Design review of a minibinder against the Escherichia coli FimD/PapC C-terminal domain-containing protein

Target sequence: MGNSIDVEKNISSVVPTQGALVRANFDTRIGVRALITVTQGGKPVPFGSLVRENSTGITSMVGDDGQVYLSGAPLPGELLVQWGDGANSRCIAHYVLPKQSLQQAVTVISAVCTHPGS

Starting binder sequence: SLEFKPVVKLTIRYEDGKYRVDFEDEDGEKREFVTSNPADFRFNKDSINLLVRSEDGKQVFFSVDKDGNLEFLIVN

Backbone model:
Amino acid sequence: MGNSIDVEKNISSVVPTQGALVRANFDTRIGVRALITVTQGGKPVPFGSLVRENSTGITSMVGDDGQVYLSGAPLPGELLVQWGDGANSRCIAHYVLPKQSLQQAVTVISAVCTHPGS
Amino acid sequence: SLEFKPVVKLTIRYEDGKYRVDFEDEDGEKREFVTSNPADFRFNKDSINLLVRSEDGKQVFFSVDKDGNLEFLIVN
Repeated sequence: MGNSIDVEKNISSVVPTQGALVRANFDTRIGVRALITVTQGGKPVPFGSLVRENSTGITSMVGDDGQVYLSGAPLPGELLVQWGDGANSRCIAHYVLPKQSLQQAVTVISAVCTHPGS
Repeated sequence: SLEFKPVVKLTIRYEDGKYRVDFEDEDGEKREFVTSNPADFRFNKDSINLLVRSEDGKQVFFSVDKDGNLEFLIVN
């Protein structure tokens, strides 16, 4: 591990002429933010597992209690959760976000992850 | 509880056996997560996904959204 890593983004003011009705929300992002609790066989998927949403390529990682945060999640989606290289170290979770998610800052749901082979 | 905000600055350091993650939100509030346990720290530099877990049950996710803006979500 190196010394330090600085990641900085310059946030500029939102241009008020965006959108059809000028009074559109400033700094409100298009897309859905989801916190998804993912379980396999009734147990949380492992902390630190890699996560990829199939349709968008969005990546994340599994936090404590099986929690996965996705920014820009599609309403229906498919997560590949992986904690190793073998077929027994992966699972697939399908989820559907309710339409109310488009009006929420973060939506909280659960999904069941199953072995990819039938 | 959940707390979400855009991030304007994120610094990750490893010093004296500790991972220190310092960040500042768009309102100028500064926060720090520290852990000496590498199992509580996961960083993917290429996708800019960072996950830090504390022993008191808090965790923070850092991610880049579809528009390239860095953000955090704290789960208590």

All structures and binding outcomes here are computational predictions, and none has been measured experimentally.

The first mutant carries R42D and N69F. Binder R42 lies against target G48 and M61, while N69 has no lasting contact. With these edits, binding would probably be severely compromised. No reliable pose emerges. Shortening R42 and reversing its charge plausibly costs its packing, though the new phenylalanine could also be responsible.

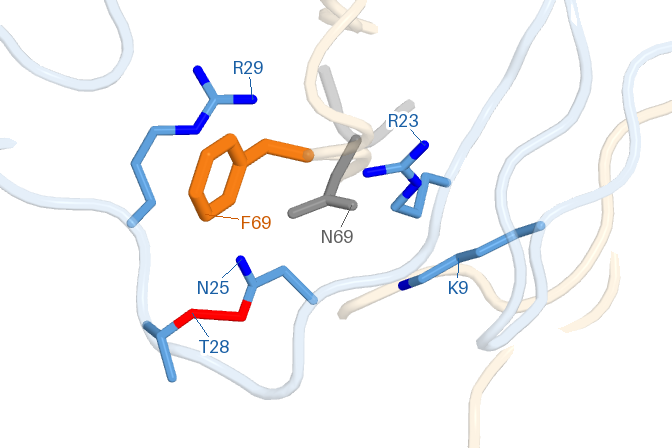
N69F is shown with target K9, R23, N25, T28 and R29, with the old side chain gray, the new one orange and the target's residues blue. Here and below, any dashes link polar atoms that lie close in one sampled model; the discussion ignores those that don't recur across predictions.

The next mutant pairs F61M with E71K. Binder F61 rests on target L35, G63, Q67 and Y69. Binder E71 forms a salt bridge with target R33 and hydrogen bonds to Y69 and S71. Compared with the current lead, still the starting design, this binder shows a large predicted loss of affinity. The model cannot place it with confidence. Lysine would face a like charge in target R33, and methionine gives up a flat aromatic surface, so either edit could do harm.

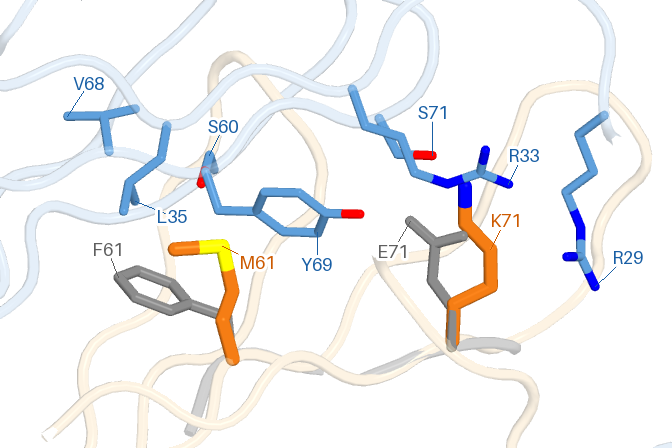
F61M and E71K are overlaid on the earlier pose, near target R33, L35, Y69 and S71.

E71K is then combined with P6A, which replaces a first-strand proline that stays clear of the target. Predicted affinity turns out much lower, again without a dependable pose. The edit shared with the previous mutant is E71K, which casts suspicion on the charge reversal beside target R33.

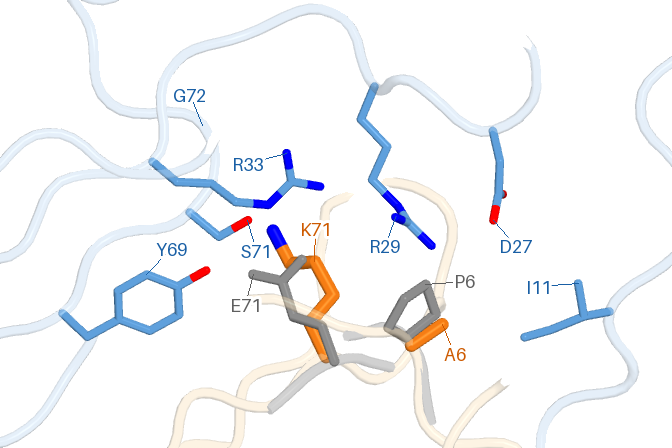
E71K and P6A are overlaid on the earlier pose, with target R33, Y69 and S71 among the residues drawn.

V8D and V64Y change two binder valines, the first grazing target E8 and I11 and the second making no regular contact. If these edits were made, binding would probably improve, and this mutant becomes the current lead. The pose shifts, with Y64 packing against target F26 and making a backbone hydrogen bond to R29, while D8 finds no steady partner. Binder S47 settles against target T59, and binder L73 leaves target L35. The tyrosine's added surface is a likely contributor, although it is not tested alone.

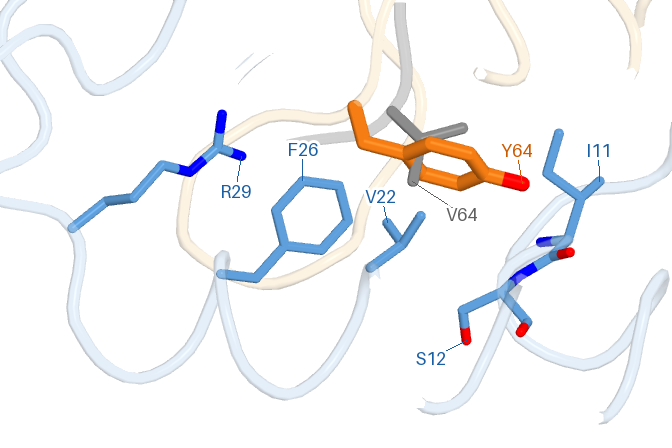
V64Y is shown near target I11, F26 and R29, with the old binder laid onto the new pose.

Next come F4L and F61W. In the current lead, binder F4 touches target R33, A105 and V106, and binder F61 covers target G63, Q67 and Y69. Relative to that lead, the mutant shows a predicted gain in affinity, and both edits are carried forward. L4 keeps R33 and V106. W61 retains the phenylalanine's partners, reaches target L35 and hydrogen bonds to the backbone of target M61. Tryptophan probably suits this site because it offers both a broader ring and a hydrogen bond donor. Elsewhere, binder T11 gains a hydrogen bond to target D6, binder Y64 engages target E8 and N10, and binder F43 loses its packing on target I5, so the gain may have several sources.

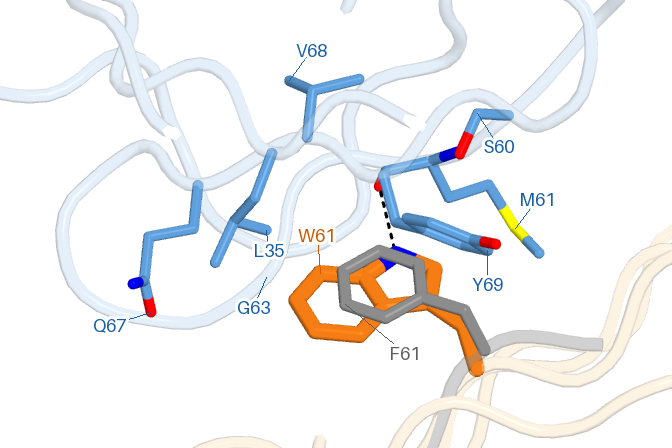
F61W is shown with target L35, M61, G63, Q67 and Y69.

T11S and Y14F both fall in the binder's second strand, where T11 hydrogen bonds to target D6 and Y14 pairs backbone to backbone with target N3. Computed affinity turns out essentially unchanged, and the current lead stays. The pose moves and both contacts fade to light touches. Binder D8 also loses a salt bridge it had formed with target K9, and binder Y64 lets go of target E8 and N10. These peripheral contacts seem to contribute little.

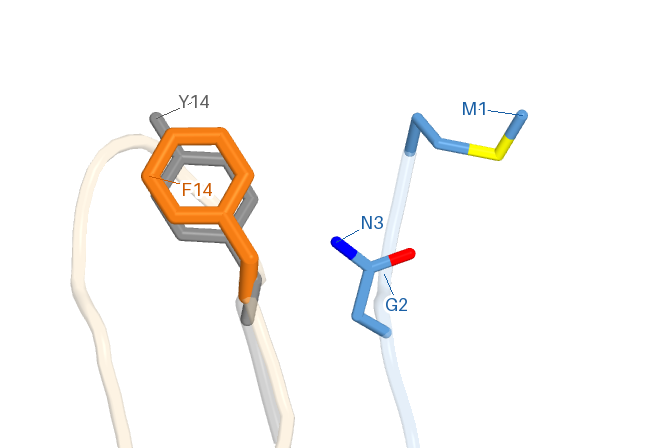
Y14F is shown beside target M1, G2 and N3.

Another mutant combines F41Y, N49V, L50F and L70F. Binder F41 has no stable contact, N49 hydrogen bonds to target T59, and L50 skims target M61. Binder L70 packs against target V7 and K9 and pairs with the K9 backbone. These edits would probably weaken binding sharply, and no convincing pose is found. Valine cannot make the asparagine's side-chain hydrogen bond, and the larger aromatics may crowd the binder's own fold, but the causes cannot be separated.

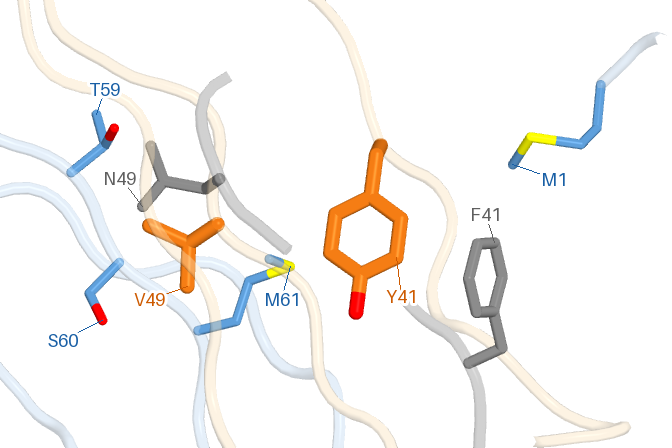
N49V and F41Y are overlaid on the earlier pose, with target M1, T59, S60 and M61.

L50A and E71R alter the leucine that skims target M61 and the glutamate that holds target R33, Y69 and S71. Against the current lead, the modeled loss of affinity is large. The binder has no well-defined placement. As with lysine, a positive charge at binder position 71 probably repels target R33, though trimming L50 may also loosen the binder's core.

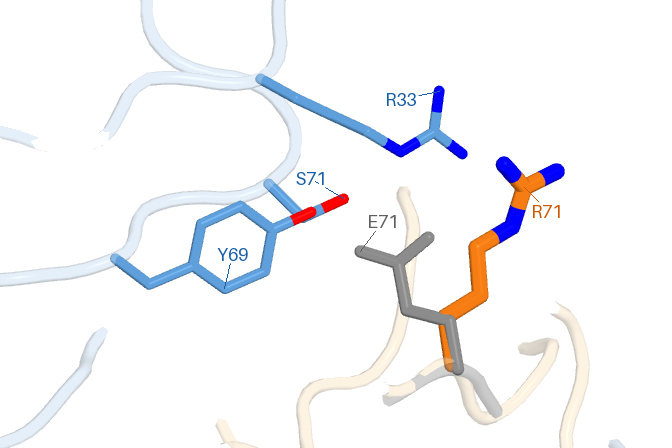
E71R is overlaid on the earlier pose, beside target R33, Y69 and S71.

D40S and K66L are both loop edits. Binder D40 brushes target F47, and binder K66 lies loosely along target F26, R29, G31, S71 and G72. Predicted affinity comes out far lower. In a shifted pose, S40 grazes F47 and M61, and L66 packs against R29, G31 and G72. Binder D8 loses its salt bridge to target K9, and binder L10 parts from target V7. Those losses could matter, as could a role for D40 in shaping its loop.

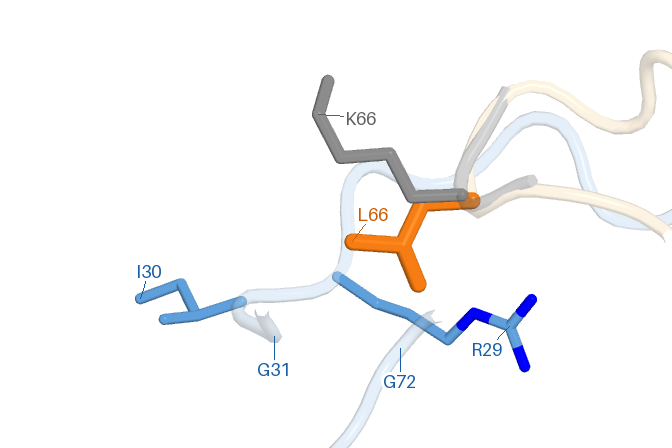
K66L is shown with target R29, I30, G31 and G72, with the old binder laid onto the new pose.

D8K and D65W each replace a binder aspartate in a salt bridge, D8 with target K9 and D65 with target R33. If both were made, binding would probably suffer badly. K8 only brushes target V15, while W65 lies against R33 and S71 without pairing charges. Binder L51 loses target G63, and binder Y64 loses target E8 and N10. The D8 bridge has already been lost once without penalty, so the missing acid at position 65 is the stronger suspect.

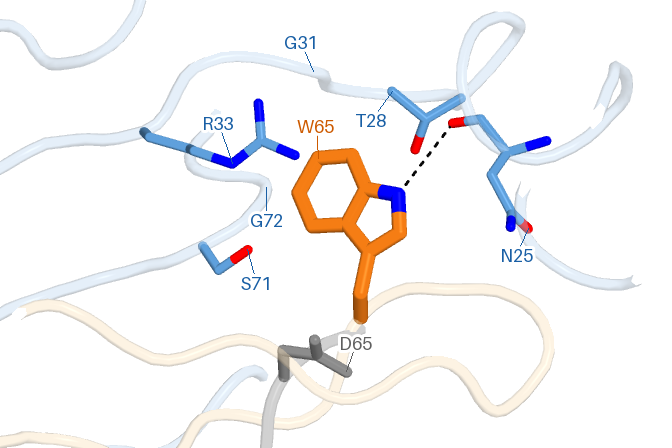
D65W is shown among target G31, R33, S71 and G72.

I12V, Y14F, F43Y and K66L arrive together. Binder I12 and Y14 pair with the backbone of target I5 and N3, F43 grazes target I5, and K66 sits loosely near target R29, G31 and G72. Compared with the current lead, this binder shows a predicted gain in affinity and takes its place, with all four edits kept. The pose shifts. V12 packs on I5, F14 lightly touches target residues M1 to N3, and Y43 grazes target M61. L66 again packs against R29, G31 and G72, where glycines may let a nonpolar side chain sit close to the backbone. Binder D8, L10 and T11 lose their bonds to target K9, V7 and D6. Since similar losses accompanied D40S with K66L, D40S now looks the likelier cause of that earlier drop.

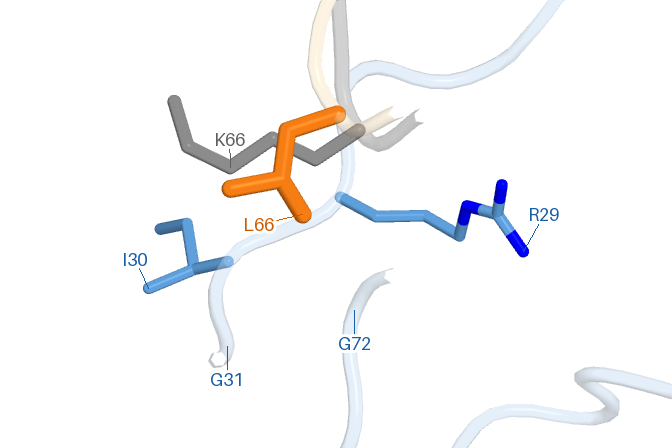
K66L is drawn against target R29, I30, G31 and G72, with the old binder laid onto the new pose.

The next mutant carries R13K, A39G, K45L and L51I. Binder R13 and A39 just reach target N3 and F47 respectively, K45 has no regular partner, and L51 packs against target F47, M61 and G63. Affinity following these edits is computed to be much lower. K13 is out of steady contact and G39 still grazes F47. L45 picks up target I5 and binder N49 gains packing on target M61, but I51 misses G63 and binder L2 leaves target L35. Isoleucine branches closer to the backbone and may fit less well than leucine, while glycine could loosen the loop.

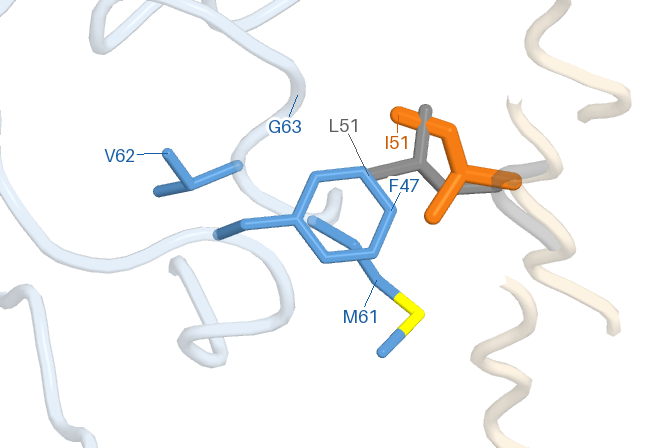
L51I is shown with target F47, M61, V62 and G63.

D40S is now paired with S47T. Binder D40 is at the edge of target F47, and binder S47 hydrogen bonds to target T59. With this pair, binding would probably be greatly weakened. The pose moves, S40 still brushes F47, and T47 keeps only a faint contact with T59. The extra methyl group may spoil the hydrogen bond's geometry, but D40S could account for the drop too.

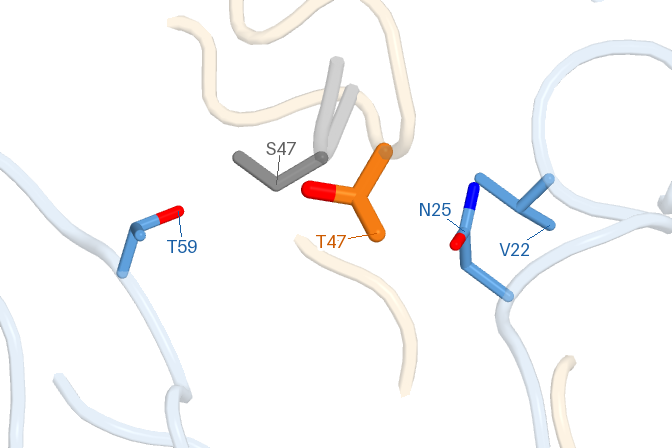
S47T is shown with target V22, N25 and T59, with the old binder laid onto the new pose.

D40S with N49Q changes the same loop aspartate and lengthens the binder asparagine that hydrogen bonds to target T59. Relative to the current lead, the mutant shows a steep predicted loss of affinity. No trustworthy pose results. Glutamine keeps the amide but may carry it beyond T59, and the effect of D40S remains entangled with it.

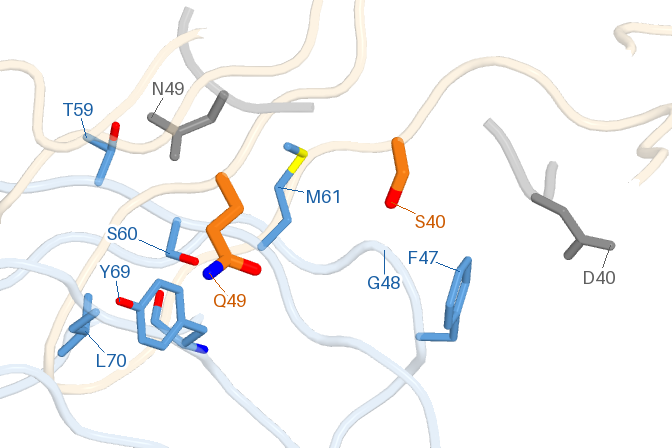
D40S and N49Q are overlaid on the earlier pose, near target F47, T59, S60 and M61.

N49Q and L51I sit on the same binder strand, where N49 bonds to target T59 and L51 covers target F47, M61 and G63. Modeled affinity turns out far lower. In a shifted pose, Q49 hydrogen bonds to target S60 and the M61 backbone, and I51 keeps the leucine's partners. However, binder S47 loses its bond to T59, and binder W61 loses both target L35 and its own bond to the M61 backbone. The longer amide may compete with the tryptophan and pull the interface out of register.

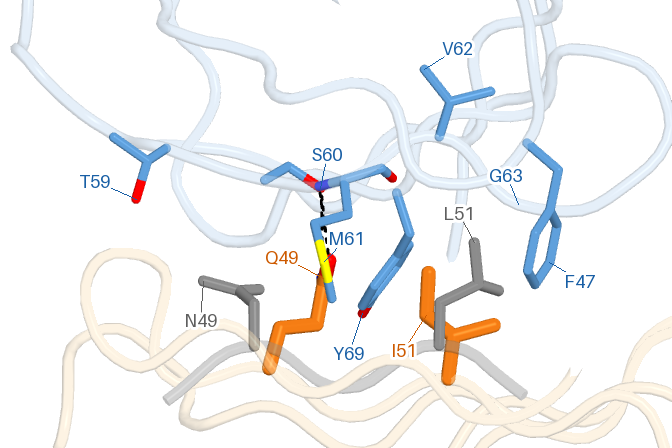
L51I and N49Q are shown with target F47, T59, S60, M61 and G63.

D40S and L51I together change two binder residues that meet target F47, the aspartate lightly and the leucine closely. If these edits were made, binding would probably be heavily impaired. The model yields no secure pose. Every mutant containing either edit fares poorly in the predictions, though neither is tested alone. The slight contact made by D40 does not explain this, so it may support the binder's own structure.

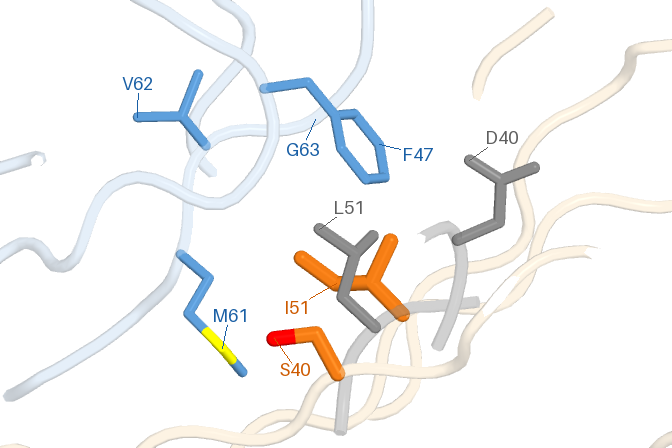
L51I and D40S are overlaid on the earlier pose, with target F47, M61, V62 and G63.

D65Q and E71F replace the binder acids that form salt bridges with target R33, of which E71 also hydrogen bonds to target Y69 and S71. In comparison to the current lead, this binder shows a large predicted loss of affinity. Both new residues pack against R33, and Q65 hydrogen bonds to S71, but the salt bridges are gone. As the pose shifts, binder L4 gains target A105, while binder L2, R42 and N49 lose their contacts with target V106, G48 and T59. Neutral packing apparently cannot replace charge pairing here.

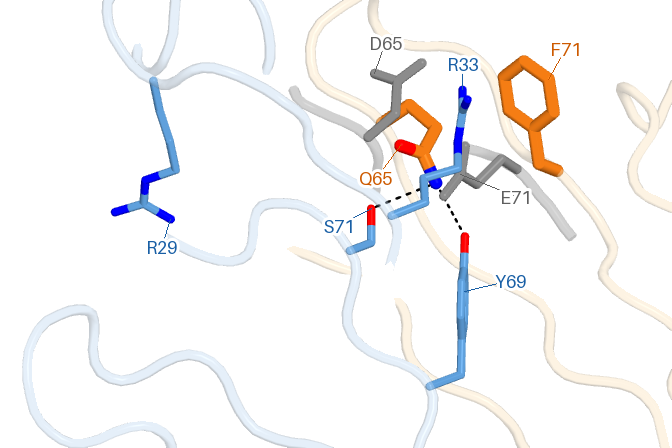
D65Q and E71F are shown with target R29, R33, Y69 and S71.

The best design overall carries F4L, V8D, I12V, Y14F, F43Y, F61W, V64Y and K66L. It is predicted to bind far better than the starting design, and its interface is modeled with confidence.

Final binder sequence: SLELKPVDKLTVRFEDGKYRVDFEDEDGEKREFVTSNPADFRYNKDSINLLVRSEDGKQVWFSYDLDGNLEFLIVN

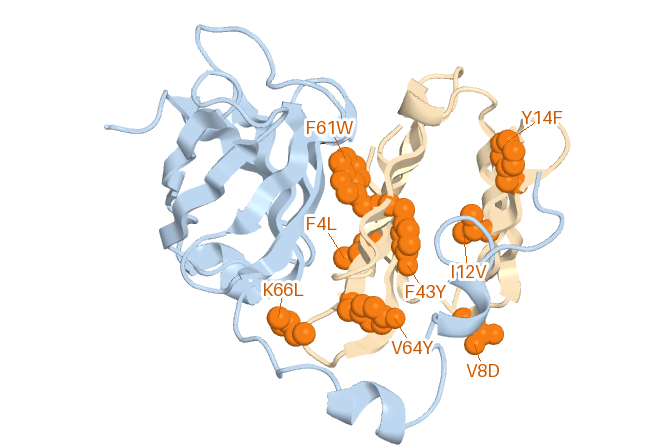
The final complex is shown with the target pale blue, the binder pale orange and the side chains that differ from the start as orange spheres.

The predictions favor acids at binder positions 65 and 71, facing target R33, with E71 also bonding to target Y69 and S71. They favor a large aromatic at binder position 61, where tryptophan spans target L35, G63, Q67 and Y69 and bonds to the M61 backbone. Leucine suits binder position 51 over target F47, M61 and G63, and the short polar side chains of binder S47 and N49 suit target T59.

Around this center, the best model has binder R42 on target G48 and M61, and binder R53 and Q59 at target D64, though the latter two were never varied. Binder leucines 2, 4 and 73 cover the patch formed by target R33, L35, Y69 and V106, and binder L66 lies against target R29, G31 and G72. Binder Y64 arrives with a predicted gain but has no firm contact in the final model, and backbone pairing with the target's N-terminal segment appears dispensable.

The predictions argue against positive or neutral replacements for the acids facing target R33, and against D40S, R42D, S47T, L51I and changes to binder N49, however conservative some of these look. Because every edit came with at least one other, these preferences are inferences, best supported where different combinations point the same way.